Q: The target is a DUF4288 domain-containing protein from unclassified Methylococcaceae, with this sequence: MVKHSEMLKIDGTYQIISAEAPVQLDNPVCDIDRETARQNALADAREDWGSDYSMVQYVLNKDMDAYDDICAMEKSAVYLEVLNEASSAWYPDFSMVKYSLEKDLEAYKDVQ

The starting nanobody, numbered sequentially along the chain, is: QVQLVESGGGSVQAGGSLRLSCAASGSIDVRYILGWFRQAPGKEREGVAALLPLYDYTYYANSVKGRFTVSLDNAKNTVYLQMNSLKPEDTALYYCAAVGPNSPGLLSPENYDYWGQGTQVTVSA

Co-folded model of the target and the binder:
């Protein structure tokens, strides 16, 4: 039986919740091993595109590019705050996580 | 919720070019699938092109590949269809359409929820 990890916000931080014990994560995306993240993104793409294997592969590749971009960004306090909200809404759709993260970071800069 | 208004249709000689525009009123969710469709008199509505903005993915009917290009200007909330090397058989009423996220059948009109009223393209020999 394959264990599914879930993200849960506890005391202002995100944690992976498993059947065994919670694991607290500072970065709800980049602290997850890339291959684990890829398997979660693959499952999500398969749910959306089914037997359209070309689209599954295309979307997965875009999601993993987004994972890499998210994890290459400067990890400031505001980045982590916004990333936690974006990941709560969209994990493991890394394309949406990145889109939401960048949009909210830009909005933050505009109101400073 | 979403209202779509096409423009840019007209008459052109074979071999010519036109650019169609589809202005969206209201917010287009980046996860929406955007499509262009056409219907010639007496024929069924057929898919021409589709765009998935979140993934920067485009898909084209075989009859228009290499001649038509779909794109999105996020700042103007406007979808474009650039039509080059036009042929008389491209004559049709062209529609812009949109549907919520992750809807298979990108060129299937029955999968689209929001439609414009169309803009006429006429290509003379």

A: All structures and binding effects described here are computed predictions, not measurements.

Q: Is Y32M+N102L+S103E in the binder likely to hurt the interaction?

A: No, the interaction probably stays about the same, so the starting design remains the incumbent. In CDR3, N102 hydrogen-bonds to target D48; leucine cannot, but still rests against it, suggesting that the bond is dispensable. Position 103 only grazes target W49 either way, and CDR1 position 32 makes no lasting contact.

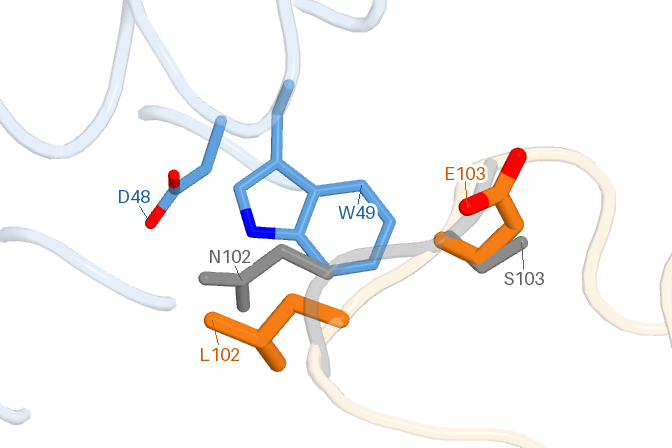
N102L and S103E near target D48 and W49, with old side chains gray, new ones orange and target residues blue. Dashes in these pictures mark polar contacts in a single prediction; the text goes by what most predictions agree on, which may be fewer bonds.

Q: After V99S+G100S+S103E, how well is the binder expected to bind?

A: Probably about as well as before, and the incumbent stays. Binder positions 99 and 100 in CDR3 do not engage the target before or after, while E103 merely brushes target W49, as serine does.

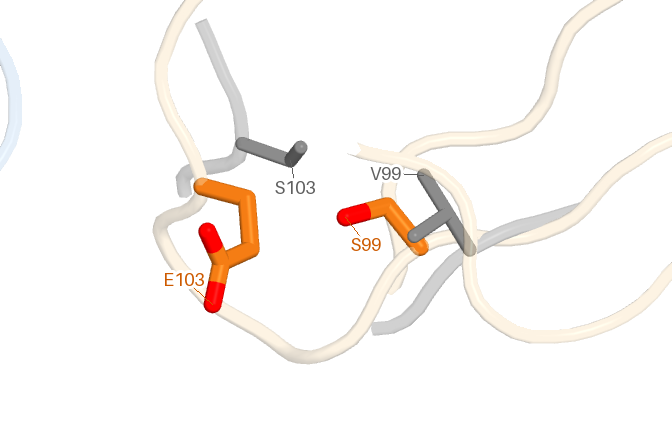
S103E and V99S, with no target residue close enough to show.

Q: Would L52I+L54I+Y57S+S103N be a step backward?

A: Yes, predicted binding worsens greatly, and no reliable pose emerges. Beyond the peripheral S103, these mutations alter CDR2, where the incumbent's L52 lies against target W49, L54 against target S95 and M96, and Y57 against target M55 and Y58. Isoleucine branches closer to the backbone than leucine, and serine lacks tyrosine's ring, so several hydrophobic fits may suffer together.

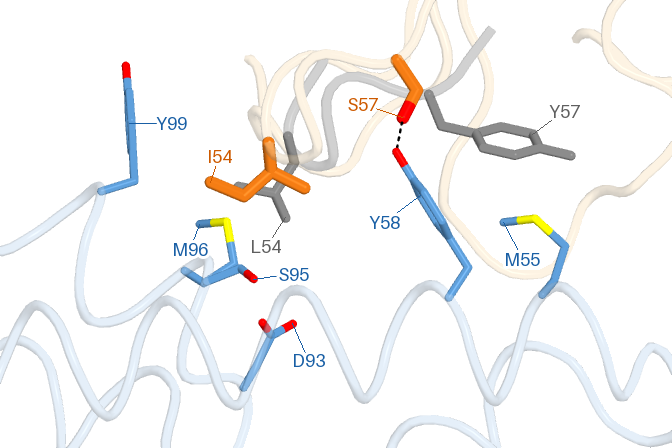
L54I and Y57S with target M55, Y58, S95 and M96.

Q: Does R31L+L54Y+Y55W+Y57I reduce the binder's modelled hold on the target?

A: Yes, the predicted hold is much reduced, with no trustworthy placement. The incumbent's R31, in CDR1, leans on target W90 and M96. Its Y55 nestles among target Y58, V59, K62 and S95, with a backbone hydrogen bond to Y58. Larger rings at binder positions 54 and 55 may crowd this patch, but the R31 and Y57 contacts are also at stake.

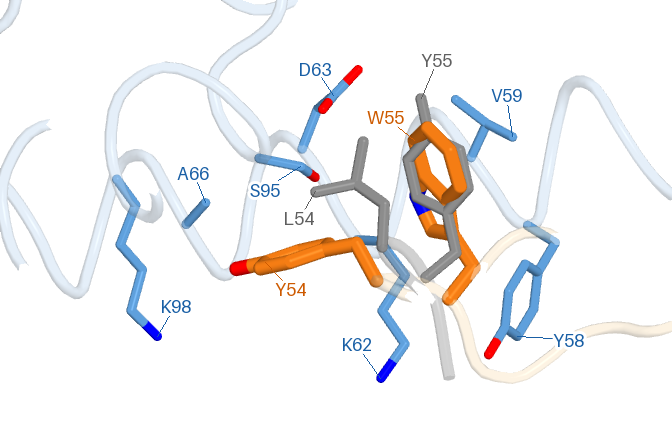
Y55W and L54Y with target Y58, V59, K62 and S95.

Q: Does V99T+N102P+S108G cost anything in predicted binding?

A: No, it gains binding in the model, and this mutant becomes the incumbent. P102 gives up the hydrogen bond to target D48 but lies against both D48 and W49, and the unchanged binder P104 now meets target W49 too. Proline rings sit well against aromatic faces and may steady CDR3. Binder positions 99 and 108 stay off the target, though they could share the credit.

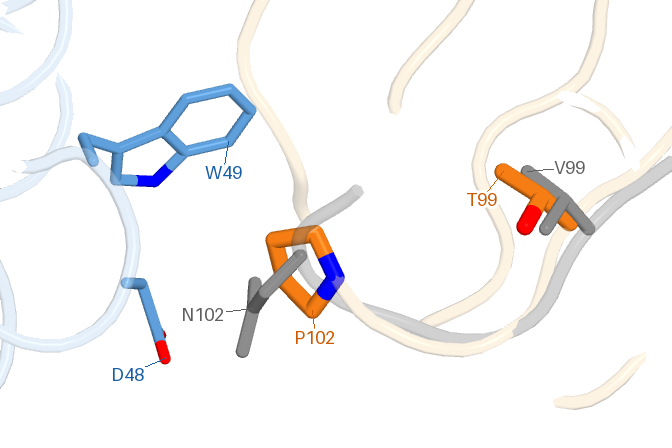
N102P and V99T with target D48 and W49.

Q: How would R31M+L54S+Y55S+Y57S change engagement with the target?

A: It sharply weakens predicted engagement, leaving the pose uncertain. Small, polar serines replace the CDR2 side chains that cover target M55, Y58, V59 and M96, which plausibly removes much buried surface. Methionine also replaces the arginine beside target W90.

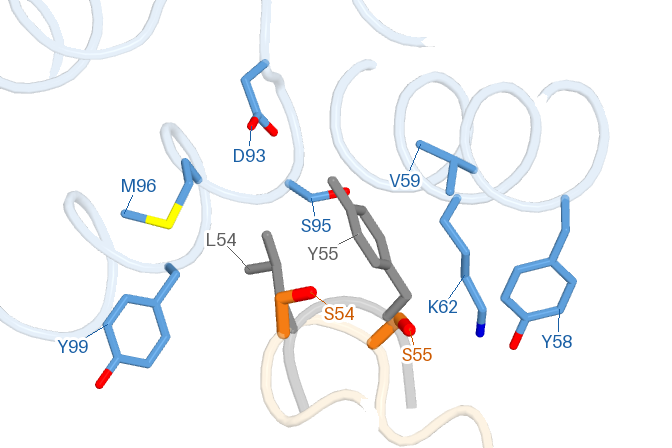
Y55S and L54S, overlaid on the earlier pose, with target Y58, V59, K62 and M96.

Q: Is G100S+P102L+S103E likely to hurt the interaction?

A: Yes, it likely hurts, and the mutant is set aside. The incumbent's P102 rests on target D48 and W49, with S103 skimming both, whereas L102 and E103 keep hold of neither. Position 100 stays out of contact. Exchanging both a glycine and a proline may reshape CDR3, though no single mutation can be blamed.

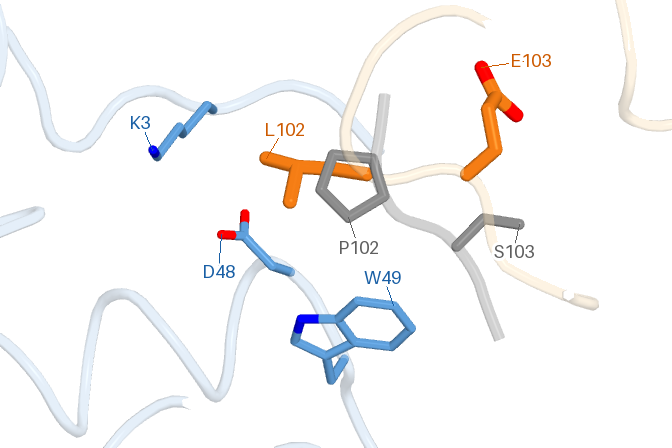
P102L and S103E with target D48 and W49.

Q: After V30T+L52I+Y57F+L106R, how well is the binder expected to bind?

A: Probably far less well, and the model cannot place it with confidence. Binder V30 normally touches target M96 and Y99, while L52 and L106 both meet target W49. Threonine and arginine bring polarity into these hydrophobic contacts, isoleucine changes the shape at 52, and phenylalanine drops the hydroxyl beside target M55 and Y58. Any of these might contribute.

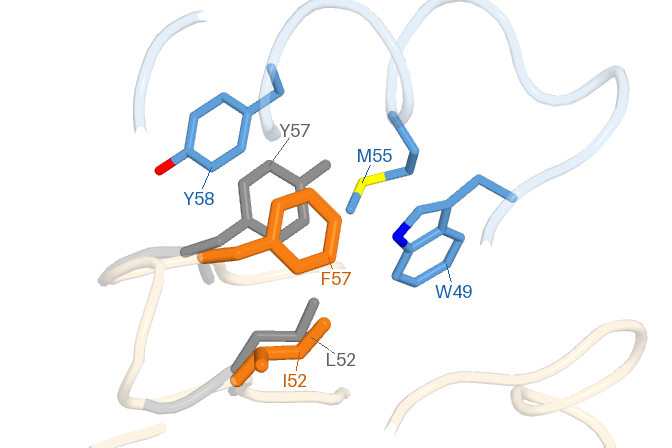
Y57F and L52I with target W49, M55 and Y58.

Q: Would Y57N+L106F be a step backward?

A: Yes, predicted binding worsens greatly. N57 hydrogen-bonds to target Y58 in place of tyrosine's packing against M55 and Y58, and F106 meets target M55 instead of W49. Binder L54 picks up target Y99, but L52 loses target W49, and binder Y55 and D56 lose their backbone bonds to target Y58. The binder appears to shift, and the new contacts do not seem to compensate.

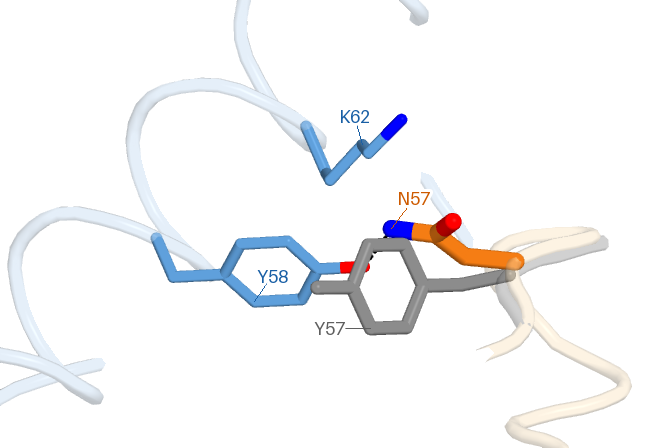
Y57N with target Y58 and K62, the old binder overlaid on the new pose.

Q: Does I33T+P102L+G108D reduce the modelled hold?

A: No, the predicted hold is essentially unaffected, and the incumbent stays. This time L102 keeps proline's contacts with target D48 and W49, so leucine's fit seems to depend on its neighbors. In CDR1, T33 loses isoleucine's faint touch on target W49, and position 108 remains away from the target.

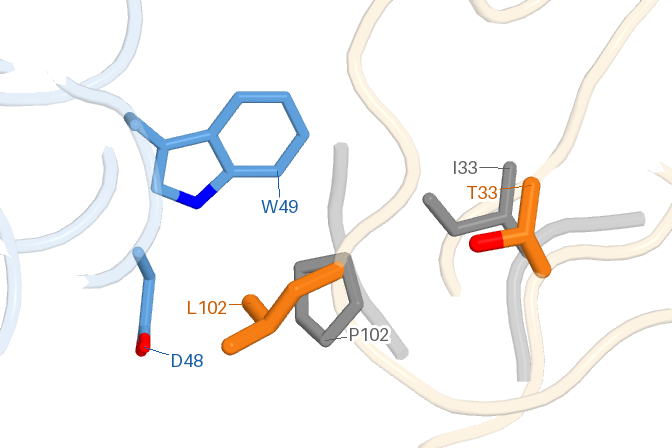
P102L and I33T with target D48 and W49.

Q: Does L52F+Y57T+S103D cost anything in predicted binding?

A: Yes, much of the predicted binding is lost, along with any dependable pose. Phenylalanine may be too bulky where L52 meets target W49, and threonine offers target M55 and Y58 less surface than tyrosine. D103 also puts a negative charge near target D48, although glutamate is tolerated there in some mutants.

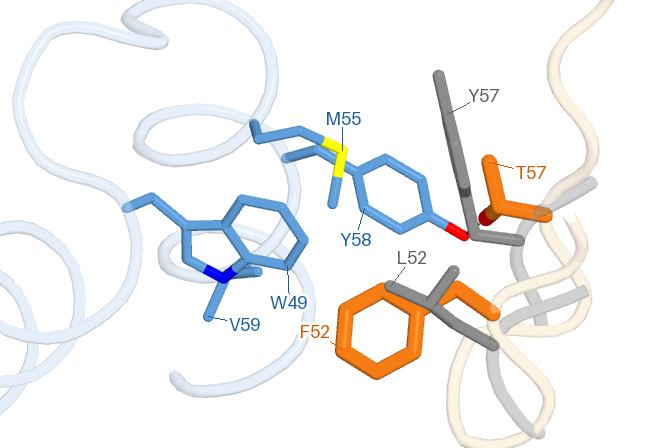
Y57T and L52F with target W49, M55 and Y58.

Q: How would I33W+L54I+Y57L change engagement?

A: It greatly weakens computed engagement, and no convincing pose remains. Tryptophan adds bulk where I33 only skims target W49. I54 and L57 still offer hydrophobic side chains to target M96, M55 and Y58, so shape may matter as much as hydrophobicity, unless W33 alone is responsible.

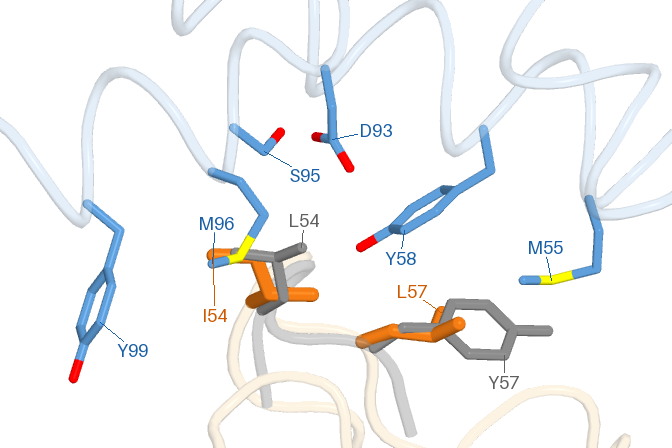
L54I and Y57L with target M55, Y58, S95 and M96.

Q: Is P101R+P102L+S103E+G108D likely to hurt the interaction?

A: No, it is predicted to help, and this mutant becomes the incumbent. The contacts do not explain why: L102 lies against target D48 and W49 as proline does, E103 brushes both as serine does, and R101 and D108 form no persistent contact. P101R, the only mutation not seen earlier, might alter the loop's shape or suit the acidic target, but it is not tested alone.

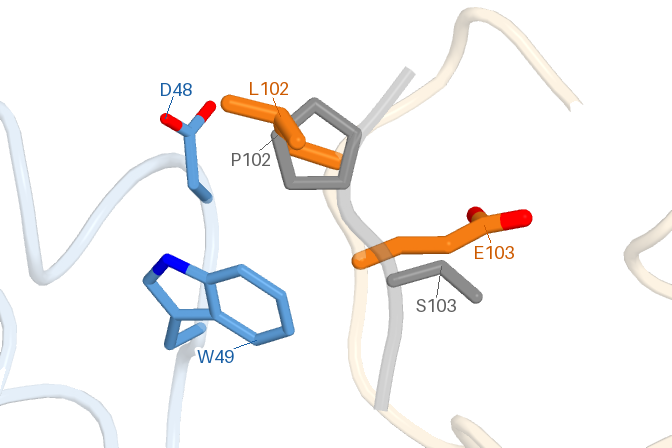
P102L and S103E with target D48 and W49.

Q: After I33H+L54K+Y57W+L102F, how well is the binder expected to bind?

A: Probably much less well, with no reliable placement. Lysine brings a charge to the spot where L54 meets target S95 and M96. Tryptophan enlarges the ring beside target M55 and Y58, and positions 33 and 102 gain rings near target W49. Buried charge and crowding are both plausible causes.

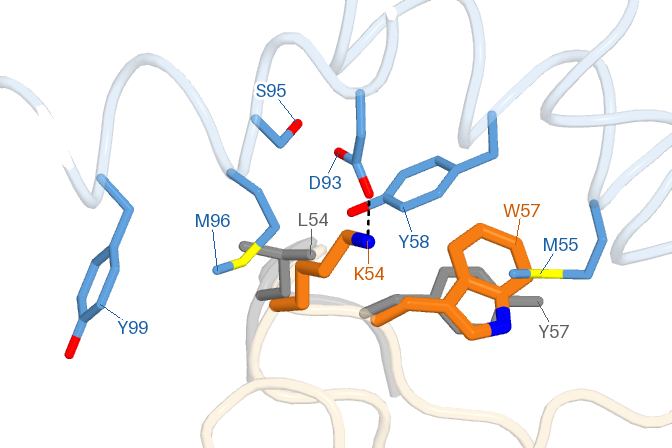
L54K and Y57W with target M55, Y58, S95 and M96.

Q: Would R31F+L102H+E103V be a step backward?

A: Yes, a large one in the predictions, and the pose becomes uncertain even with the CDR2 sequence intact. Phenylalanine removes the positive charge and flexible chain of R31 near target W90. Histidine puts a polar ring where L102 meets target D48 and W49, while V103 replaces a marginal contact there. Their effects cannot be separated.

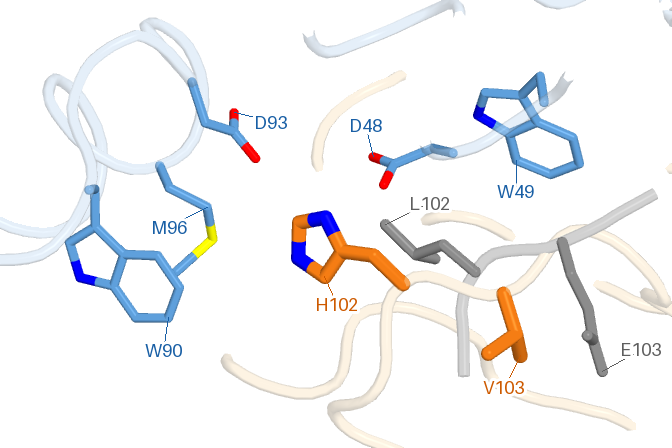
L102H and E103V with target D48, W49 and W90.

Q: Does D29P+I33T reduce the modelled hold?

A: No, the predicted hold becomes firmer, and this mutant takes over as incumbent. Neither new CDR1 residue engages the target, and I33's light touch on target W49 disappears. However, the unchanged binder R31 now forms salt bridges with target D48 and D93. Proline may set the loop's shape, and removing a nearby negative charge may free the arginine. I33T also appears in an earlier neutral mutant, which hints at D29P without proving it.

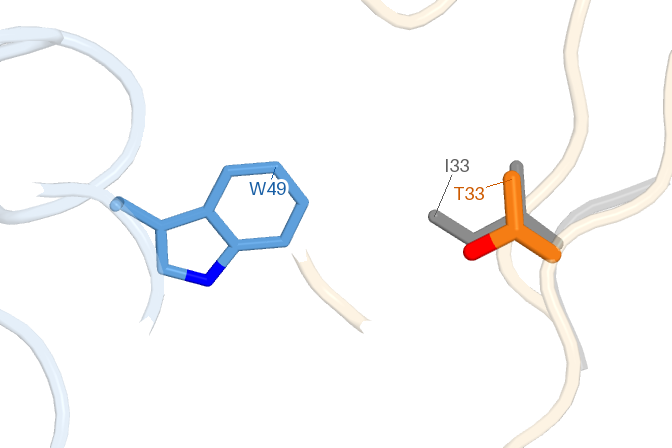
I33T with target W49.

Q: Does R31G+L54V+L102F+E103W cost anything in predicted binding?

A: Yes, a great deal of predicted binding is lost. G31 gives up the salt bridges to target D48 and D93 and the contact with W90, only grazing M96. Binder P104 also loses a contact with target D52. V54, F102 and W103 keep their predecessors' partners, so losing the arginine is the likeliest explanation, though it is not isolated.

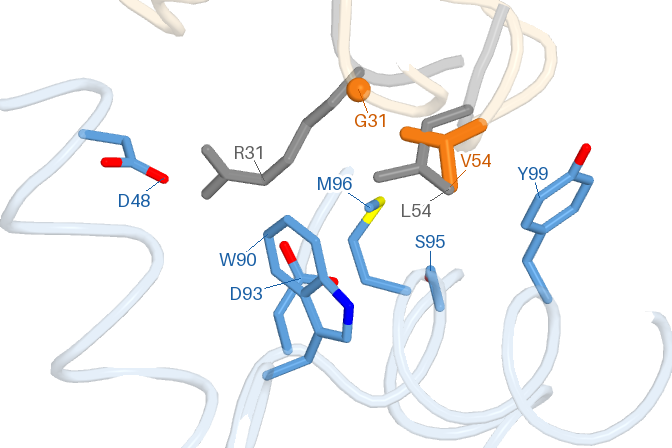
L54V and R31G with target D48, W90, D93 and M96.

Q: How would V30L+L54F+Y55N+L102R change engagement?

A: It severely weakens predicted engagement, and no credible pose emerges. Larger side chains at binder positions 30 and 54 may crowd target M96, and asparagine cannot cover target V59, K62 and S95 as Y55 does. R102 could in principle pair with target D48, but the mutant gives no evidence of that.

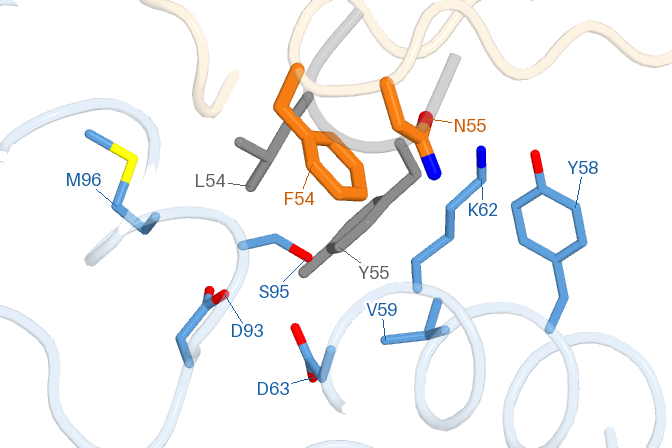
Y55N and L54F, overlaid on the earlier pose, with target V59, K62, S95 and M96.

Q: Which design comes out best, and what does this target want?

A: The best carries D29P+I33T+V99T+P101R+N102L+S103E+S108D relative to the start and is predicted to bind far better, with a confidently modelled interface. Its sequence is: QVQLVESGGGSVQAGGSLRLSCAASGSIPVRYTLGWFRQAPGKEREGVAALLPLYDYTYYANSVKGRFTVSLDNAKNTVYLQMNSLKPEDTALYYCAATGRLEPGLLDPENYDYWGQGTQVTVSA

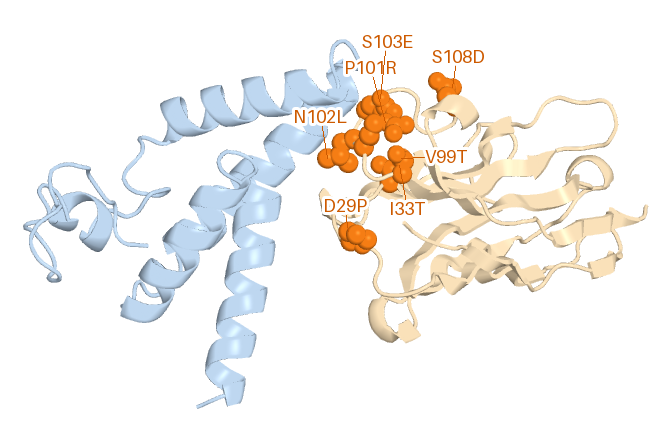
The final complex, with the target pale blue, the binder pale orange and side chains that differ from the start as orange spheres.

A: The predictions favor keeping CDR2 intact: leucine at 52 for target W49, leucine at 54 for target S95 and M96, tyrosine at 55 for target V59 and K62, and tyrosine at 57 for target M55 and Y58. The backbone at binder 55 and 56 should stay placed to hydrogen-bond with target Y58.

In CDR1, they favor a compact valine at 30 against target M96 and Y99, and arginine at 31 reaching target D48, D93 and W90. In CDR3, they favor nonpolar side chains around target W49: leucine or proline at 102, depending on the neighboring residues, with P104 and L106.

The predicted gains come from mutations in CDR1 and CDR3, mostly at positions that make little contact themselves. The predictions argue against removing R31 and against shrinking, enlarging or adding charge to the hydrophobic CDR2 contacts, although those mutations always come in combinations, so the need for each individual residue remains an inference.